A binder to the photosynthetic complex assembly protein PuhC, from Burkholderiales, faced a chemically mixed site. Phenylalanines and leucines lay between an arginine-rich helix and a strand with accessible backbone groups, so a partner had to cover nonpolar surface while accommodating the charges and hydrogen-bonding groups around it.

The target sequence was: MQISGPAVPQETMAVQWKRDLAFVGQSNGDIAVMDVASRQEVARFHGEQGFLRGSLRALNRERKRNGMSPDLPFQLTGYVDGRITLLDTATGQRLNLESFGPTNSAVFSQLQWAKPAT

The starting design, a 71-residue minibinder, was: SLETIYQLGLELGARPEASPELVSEIVEFMRKFRAELNEELGEPVDFDALSEEEAIDRLMDFVIKYAQRNQ

All structures and binding outcomes described here were computer predictions, and none was measured. Each step mutated the parent sequence, meaning the best design up to that point.

## Step 1

The binder received Pro16→Ala + Asp57→Thr. Its loop residue Pro16 had grazed target Glu48, while Asp57, in helix 3, had formed a salt bridge with target Arg57. The predicted outcome was a decline in binding, and the pair was discarded. The variant could not be placed reliably on the target. Losing the salt bridge was a plausible cause, although the two mutations were not separated.

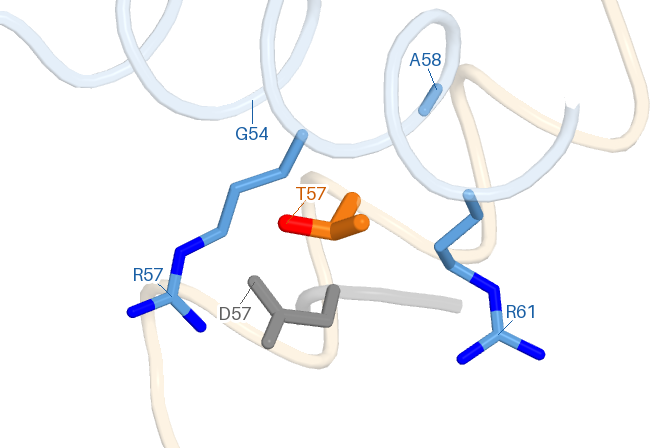
Asp57→Thr is shown beside target Gly54, Arg57, Ala58 and Arg61, with the old side chain gray, the new one orange and target residues blue. Throughout, dashed lines are the polar contacts of just the one model drawn; some don't hold up in repeat predictions, and the text doesn't count them.

## Step 2

Gln68→Glu altered a helix 3 residue that had touched target Leu95 and hydrogen-bonded to the backbone of target Arg94. The mutation seemed to help predicted binding and was kept. The glutamate lay against target Gln93 and hydrogen-bonded to it, while binder Gln71 traded a bond with target Ser99 for one with the Arg94 backbone. This rearrangement along the strand may have supplied the gain in this parent sequence.

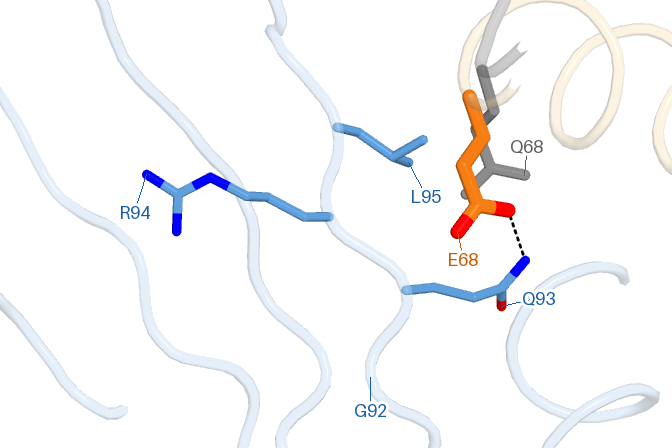
Gln68→Glu is shown with target Gln93, Arg94 and Leu95.

## Step 3

Ile64→Tyr replaced a helix 3 side chain nestled among target Ser55, Ala58, Leu95 and Phe100. Afterward, the binder was predicted to hold on far more loosely than the parent sequence, so isoleucine stayed. No dependable arrangement of the complex emerged. Tyrosine's ring and hydroxyl were probably too bulky and polar for this largely nonpolar recess.

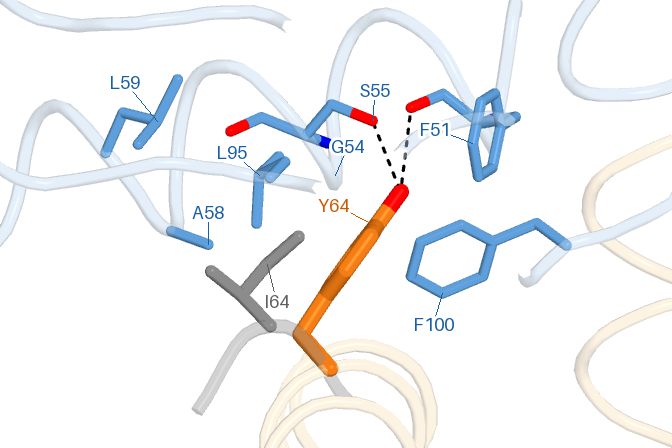
Ile64→Tyr is shown among target Ser55, Ala58, Leu95 and Phe100.

## Step 4

Glu43→Ile removed a binder loop carboxylate that had paired with target Arg65. Computed binding was far lower, and the mutation was dropped. The binder's position became uncertain, perhaps because isoleucine could offer the arginine no countercharge.

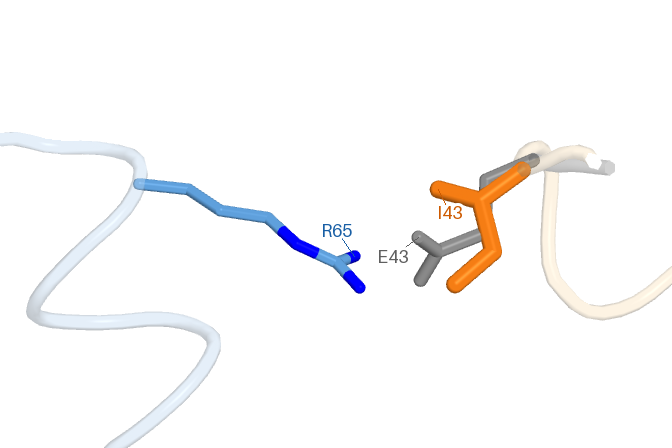
Glu43→Ile is overlaid on the parent sequence's pose beside target Arg65.

## Step 5

Tyr6→Lys + Pro16→Thr changed a helix 1 tyrosine that had hydrogen-bonded to the backbone of target Ser99, along with the proline near target Glu48. Carrying both, the binder was greatly impaired in modelled binding relative to the parent sequence, and neither was kept. No trustworthy complex was obtained. Loss of the aromatic ring may have mattered, but so may loss of the proline's rigidity.

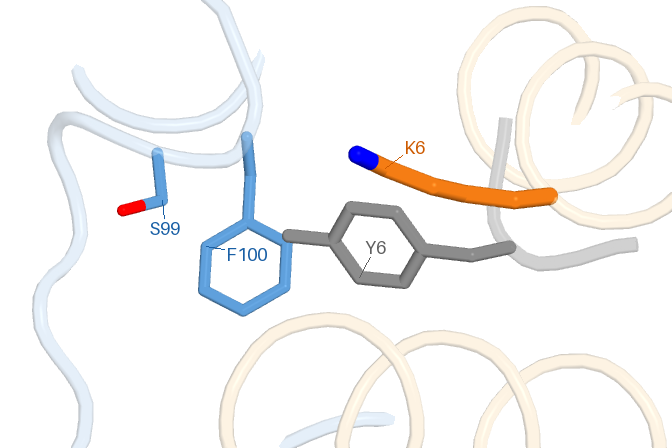
Tyr6→Lys is shown with target Ser99 and Phe100.

## Step 6

Gln71→Asn shortened the binder's terminal residue, which had rested on target Leu95 and Asn96 and hydrogen-bonded to the backbone of Arg94 and Asn96. The predicted result was a decline, so glutamine remained. Asparagine bonded to target Ser99 instead. With one methylene fewer, it apparently could not engage the strand in the same way.

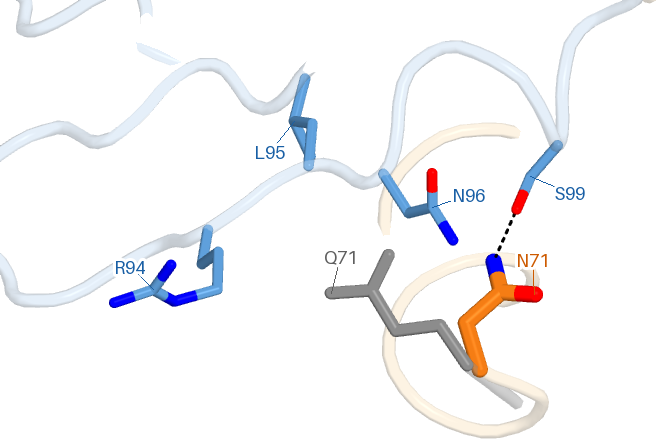
Gln71→Asn is shown with target Arg94, Leu95, Asn96 and Ser99.

## Step 7

Met60→Phe put a ring in helix 3, where methionine had touched target Phe51, Gly54 and Ser55. The change appeared to help computed binding and entered the parent sequence. Phenylalanine lay against target Phe51 and Gly54. It gained no new partners, but a rigid, flat ring may have better covered the surface left open by glycine's lack of a side chain.

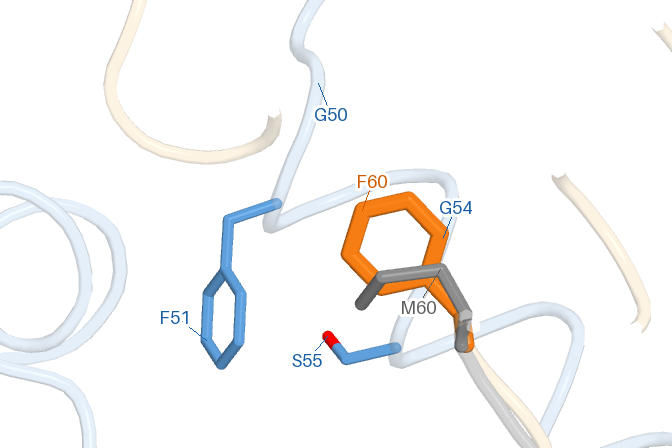
Met60→Phe is shown with target Gly50, Phe51, Gly54 and Ser55.

## Step 8

Arg15→Gln + Glu17→Lys altered a binder loop in which Arg15 had no lasting target contact and Glu17 only brushed target Glu48. With both, the binder was expected to hold on more tightly than the parent sequence, and both were carried forward. Gln15 still had no steady partner and Lys17 only skimmed Glu48, so direct contacts did not explain the gain. A more favorable charge near Glu48 was possible, though neither mutation was tested alone.

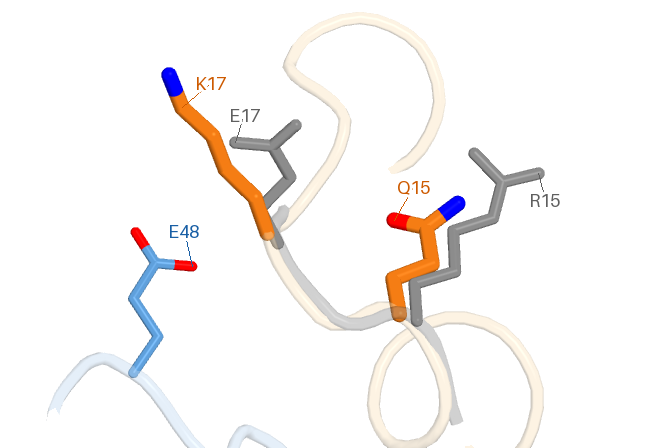
Arg15→Gln + Glu17→Lys is shown with target Glu48.

## Step 9

Glu68→Gln restored the binder's original residue where glutamate had bonded to target Gln93. Predicted binding was steady, and the parent sequence kept glutamate. Glutamine returned to target Leu95 and the Arg94 backbone. The two arrangements now seemed comparable, suggesting that glutamate's earlier advantage depended on the surrounding sequence.

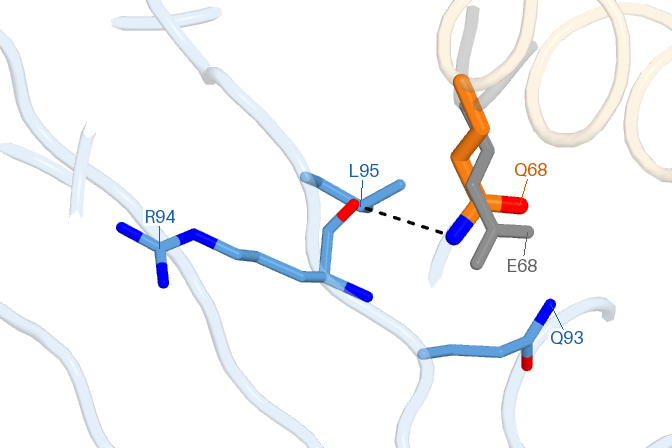
Glu68→Gln is shown with target Gln93, Arg94 and Leu95.

## Step 10

Asp57→Glu lengthened a binder side chain that by then bridged target Arg57 and Arg61. Carrying it, the binder was essentially unchanged in predicted binding, and aspartate stayed. Glutamate lay along Arg57 and kept that salt bridge but lost Arg61. Retaining a negative charge here may have mattered more than its exact reach.

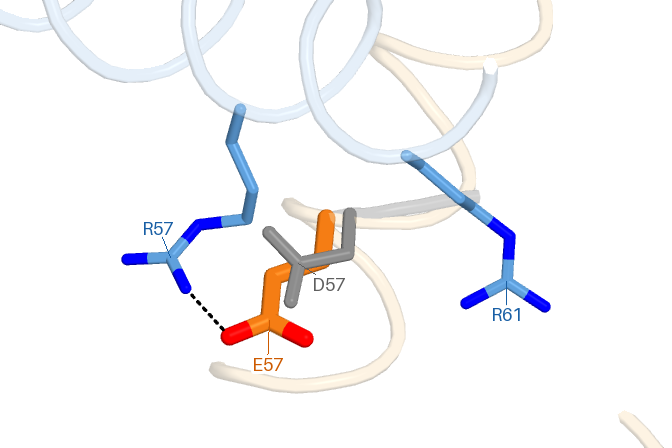
Asp57→Glu is shown with target Arg57 and Arg61.

## Step 11

Tyr6→Phe removed the binder hydroxyl that had bonded to the backbone of target Ser99. The computed outcome was no appreciable change, and tyrosine was retained. Phenylalanine settled against target Phe100, suggesting that the hydrogen bond was dispensable when an aromatic ring remained.

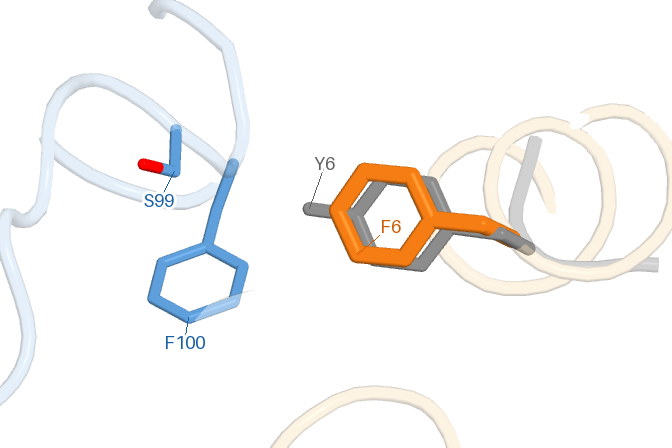
Tyr6→Phe is shown with target Ser99 and Phe100.

## Step 12

Pro16→Leu + Phe60→Leu replaced the binder proline near target Glu48 and the ring covering target Phe51 and Gly54. The pair seemed to hurt predicted binding severely and was rejected. No reliable bound structure was found. Poorer coverage of Gly54, a disturbed loop, or both could have been responsible.

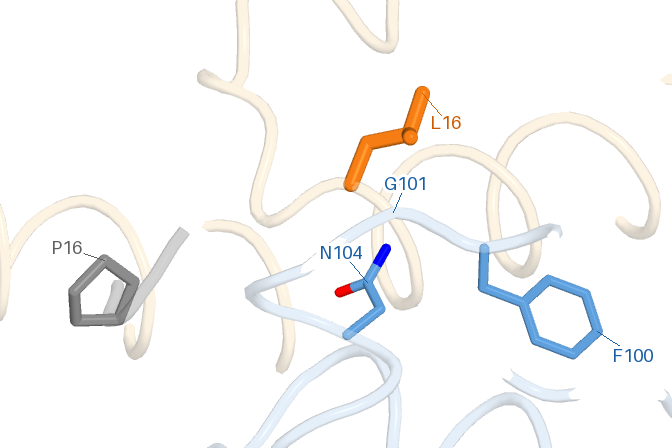
Pro16→Leu is overlaid on the parent sequence's pose beside target Phe100, Gly101 and Asn104.

## Step 13

Tyr6→Leu put an aliphatic side chain where the binder had bonded to the backbone of target Ser99. Afterward, the modelled grip was looser than that of the parent sequence, which stood unchanged. Leucine found no steady partner, and binder Glu68 and Gln71 lost their bonds to target Gln93 and Arg94, respectively. Unlike phenylalanine, leucine apparently supplied no packing to offset the missing hydrogen bond.

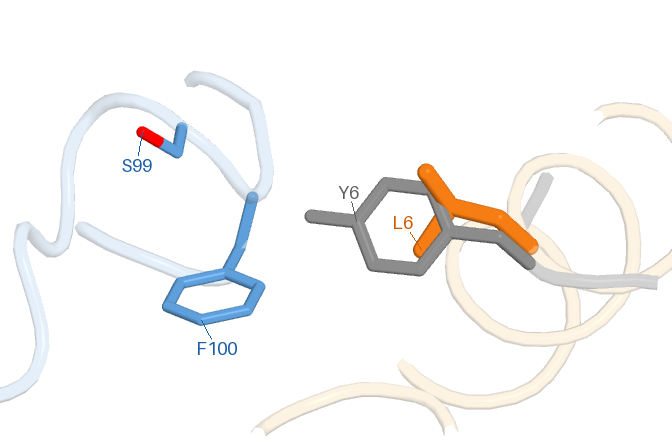
Tyr6→Leu is shown with target Ser99 and Phe100.

## Step 14

Ile64→Val + Glu68→Lys trimmed the binder residue touching target Ser55 and Leu95 and reversed the charge of the one bonded to target Gln93. For this pair, predicted binding was far lower, and neither was adopted. Valine touched target Ala58 and Leu95, while lysine rested on Leu95 without bonding to Gln93. An underfilled recess or extra positive charge near an arginine-rich surface could each have contributed.

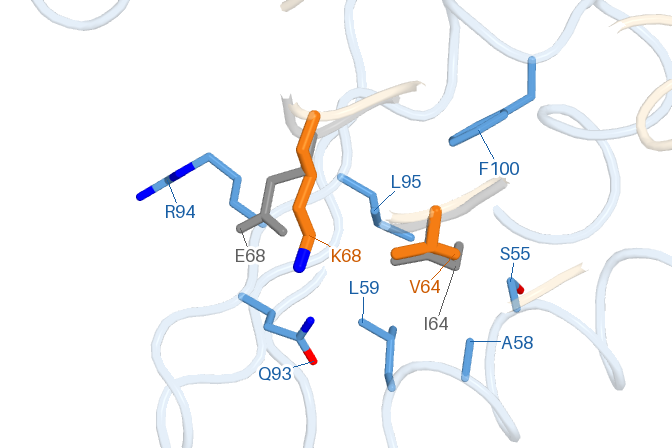
Ile64→Val + Glu68→Lys is shown with target Ser55, Ala58, Gln93, Arg94 and Leu95.

## Step 15

Arg58→Lys exchanged a helix 3 residue lying close to the similarly charged target Arg61. With lysine, the binder roughly matched the parent sequence in computed binding, so arginine stayed. Lysine made no persistent target contact, suggesting that the repulsion had cost little.

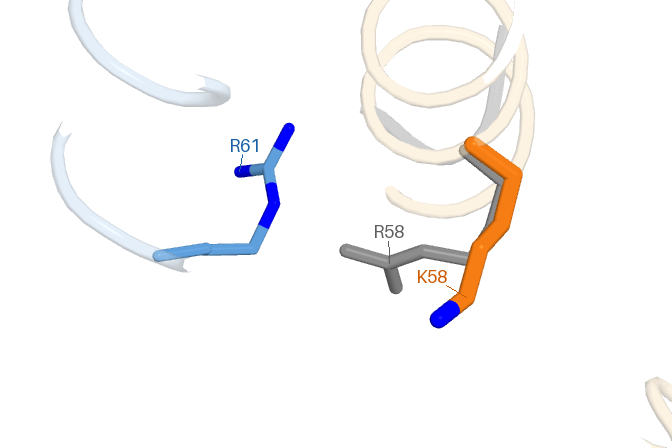
Arg58→Lys is shown with target Arg61.

## Step 16

Tyr6→Arg + Ala14→Leu changed two helix 1 residues. Tyrosine had bonded to the backbone of target Ser99, while alanine had touched target Thr103 and bonded through its own backbone to target Asn104. The predicted outcome was a steep decline, and both were discarded. Arginine preserved the Ser99 bond and leucine still touched Thr103, but its bond to Asn104 disappeared, as did strand contacts made by binder Gln71. Crowding by leucine or loss of the aromatic ring may have shifted the binder.

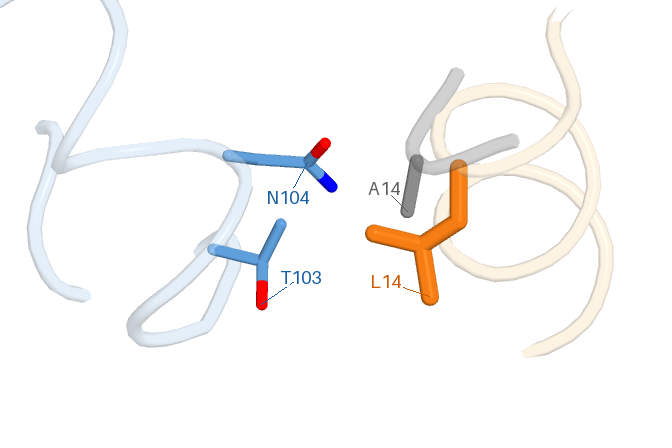
Ala14→Leu is shown with target Thr103 and Asn104.

## Step 17

Lys17→Arg + Ile64→Lys altered the binder residue skimming target Glu48 and the one seated against target Ser55 and Leu95. The change appeared to hurt modelled binding greatly and was not kept. The complex had no well-defined arrangement. Burying a charge at position 64 was the likelier cause, although this step did not isolate it.

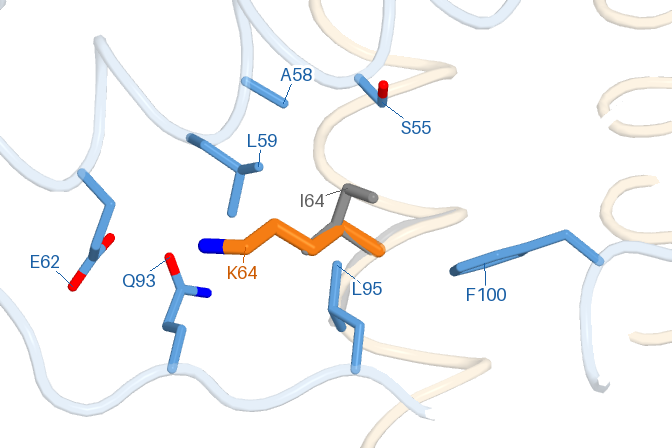
Ile64→Lys is overlaid on the parent sequence's pose among target Ser55, Ala58, Leu59, Leu95 and Phe100.

## The resulting design

The best design carried Arg15→Gln + Glu17→Lys + Met60→Phe + Gln68→Glu. It was predicted to bind far better than the starting design, with a confidently modelled interface.

Its sequence was: SLETIYQLGLELGAQPKASPELVSEIVEFMRKFRAELNEELGEPVDFDALSEEEAIDRLFDFVIKYAERNQ

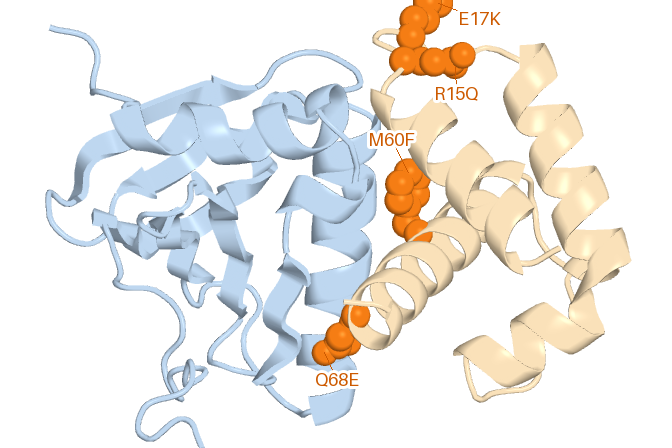
The final complex is shown with the target pale blue, the binder pale orange and the side chains that differ from the start as orange spheres.

The predictions favored a nonpolar center on binder helix 3, with phenylalanine at position 60 over target Phe51 and Gly54, and isoleucine at 64 against target Ser55 and Leu95. In helix 1 they favored an aromatic residue at position 6, either tyrosine or phenylalanine. Binder Leu10, Val63 and Ala67 covered target Phe100, binder Gly13 bonded to the backbone of target Phe51, and binder Asp61 paired with target Arg61, though none of these was varied.

Around that center, the predictions favored acidic residues at binder positions 43 and 57 near the target's arginines, with glutamate or glutamine at 68 and glutamine at 71 along its strand. Binder Gln15 and Lys17 were favored as a pair. They argued against tyrosine at 64, leucine at 6, isoleucine at 43 and a shorter amide at 71. Valine or lysine at 64 and replacements of binder Ala14 or Pro16 also fared poorly, but only alongside other mutations, so those warnings were less certain.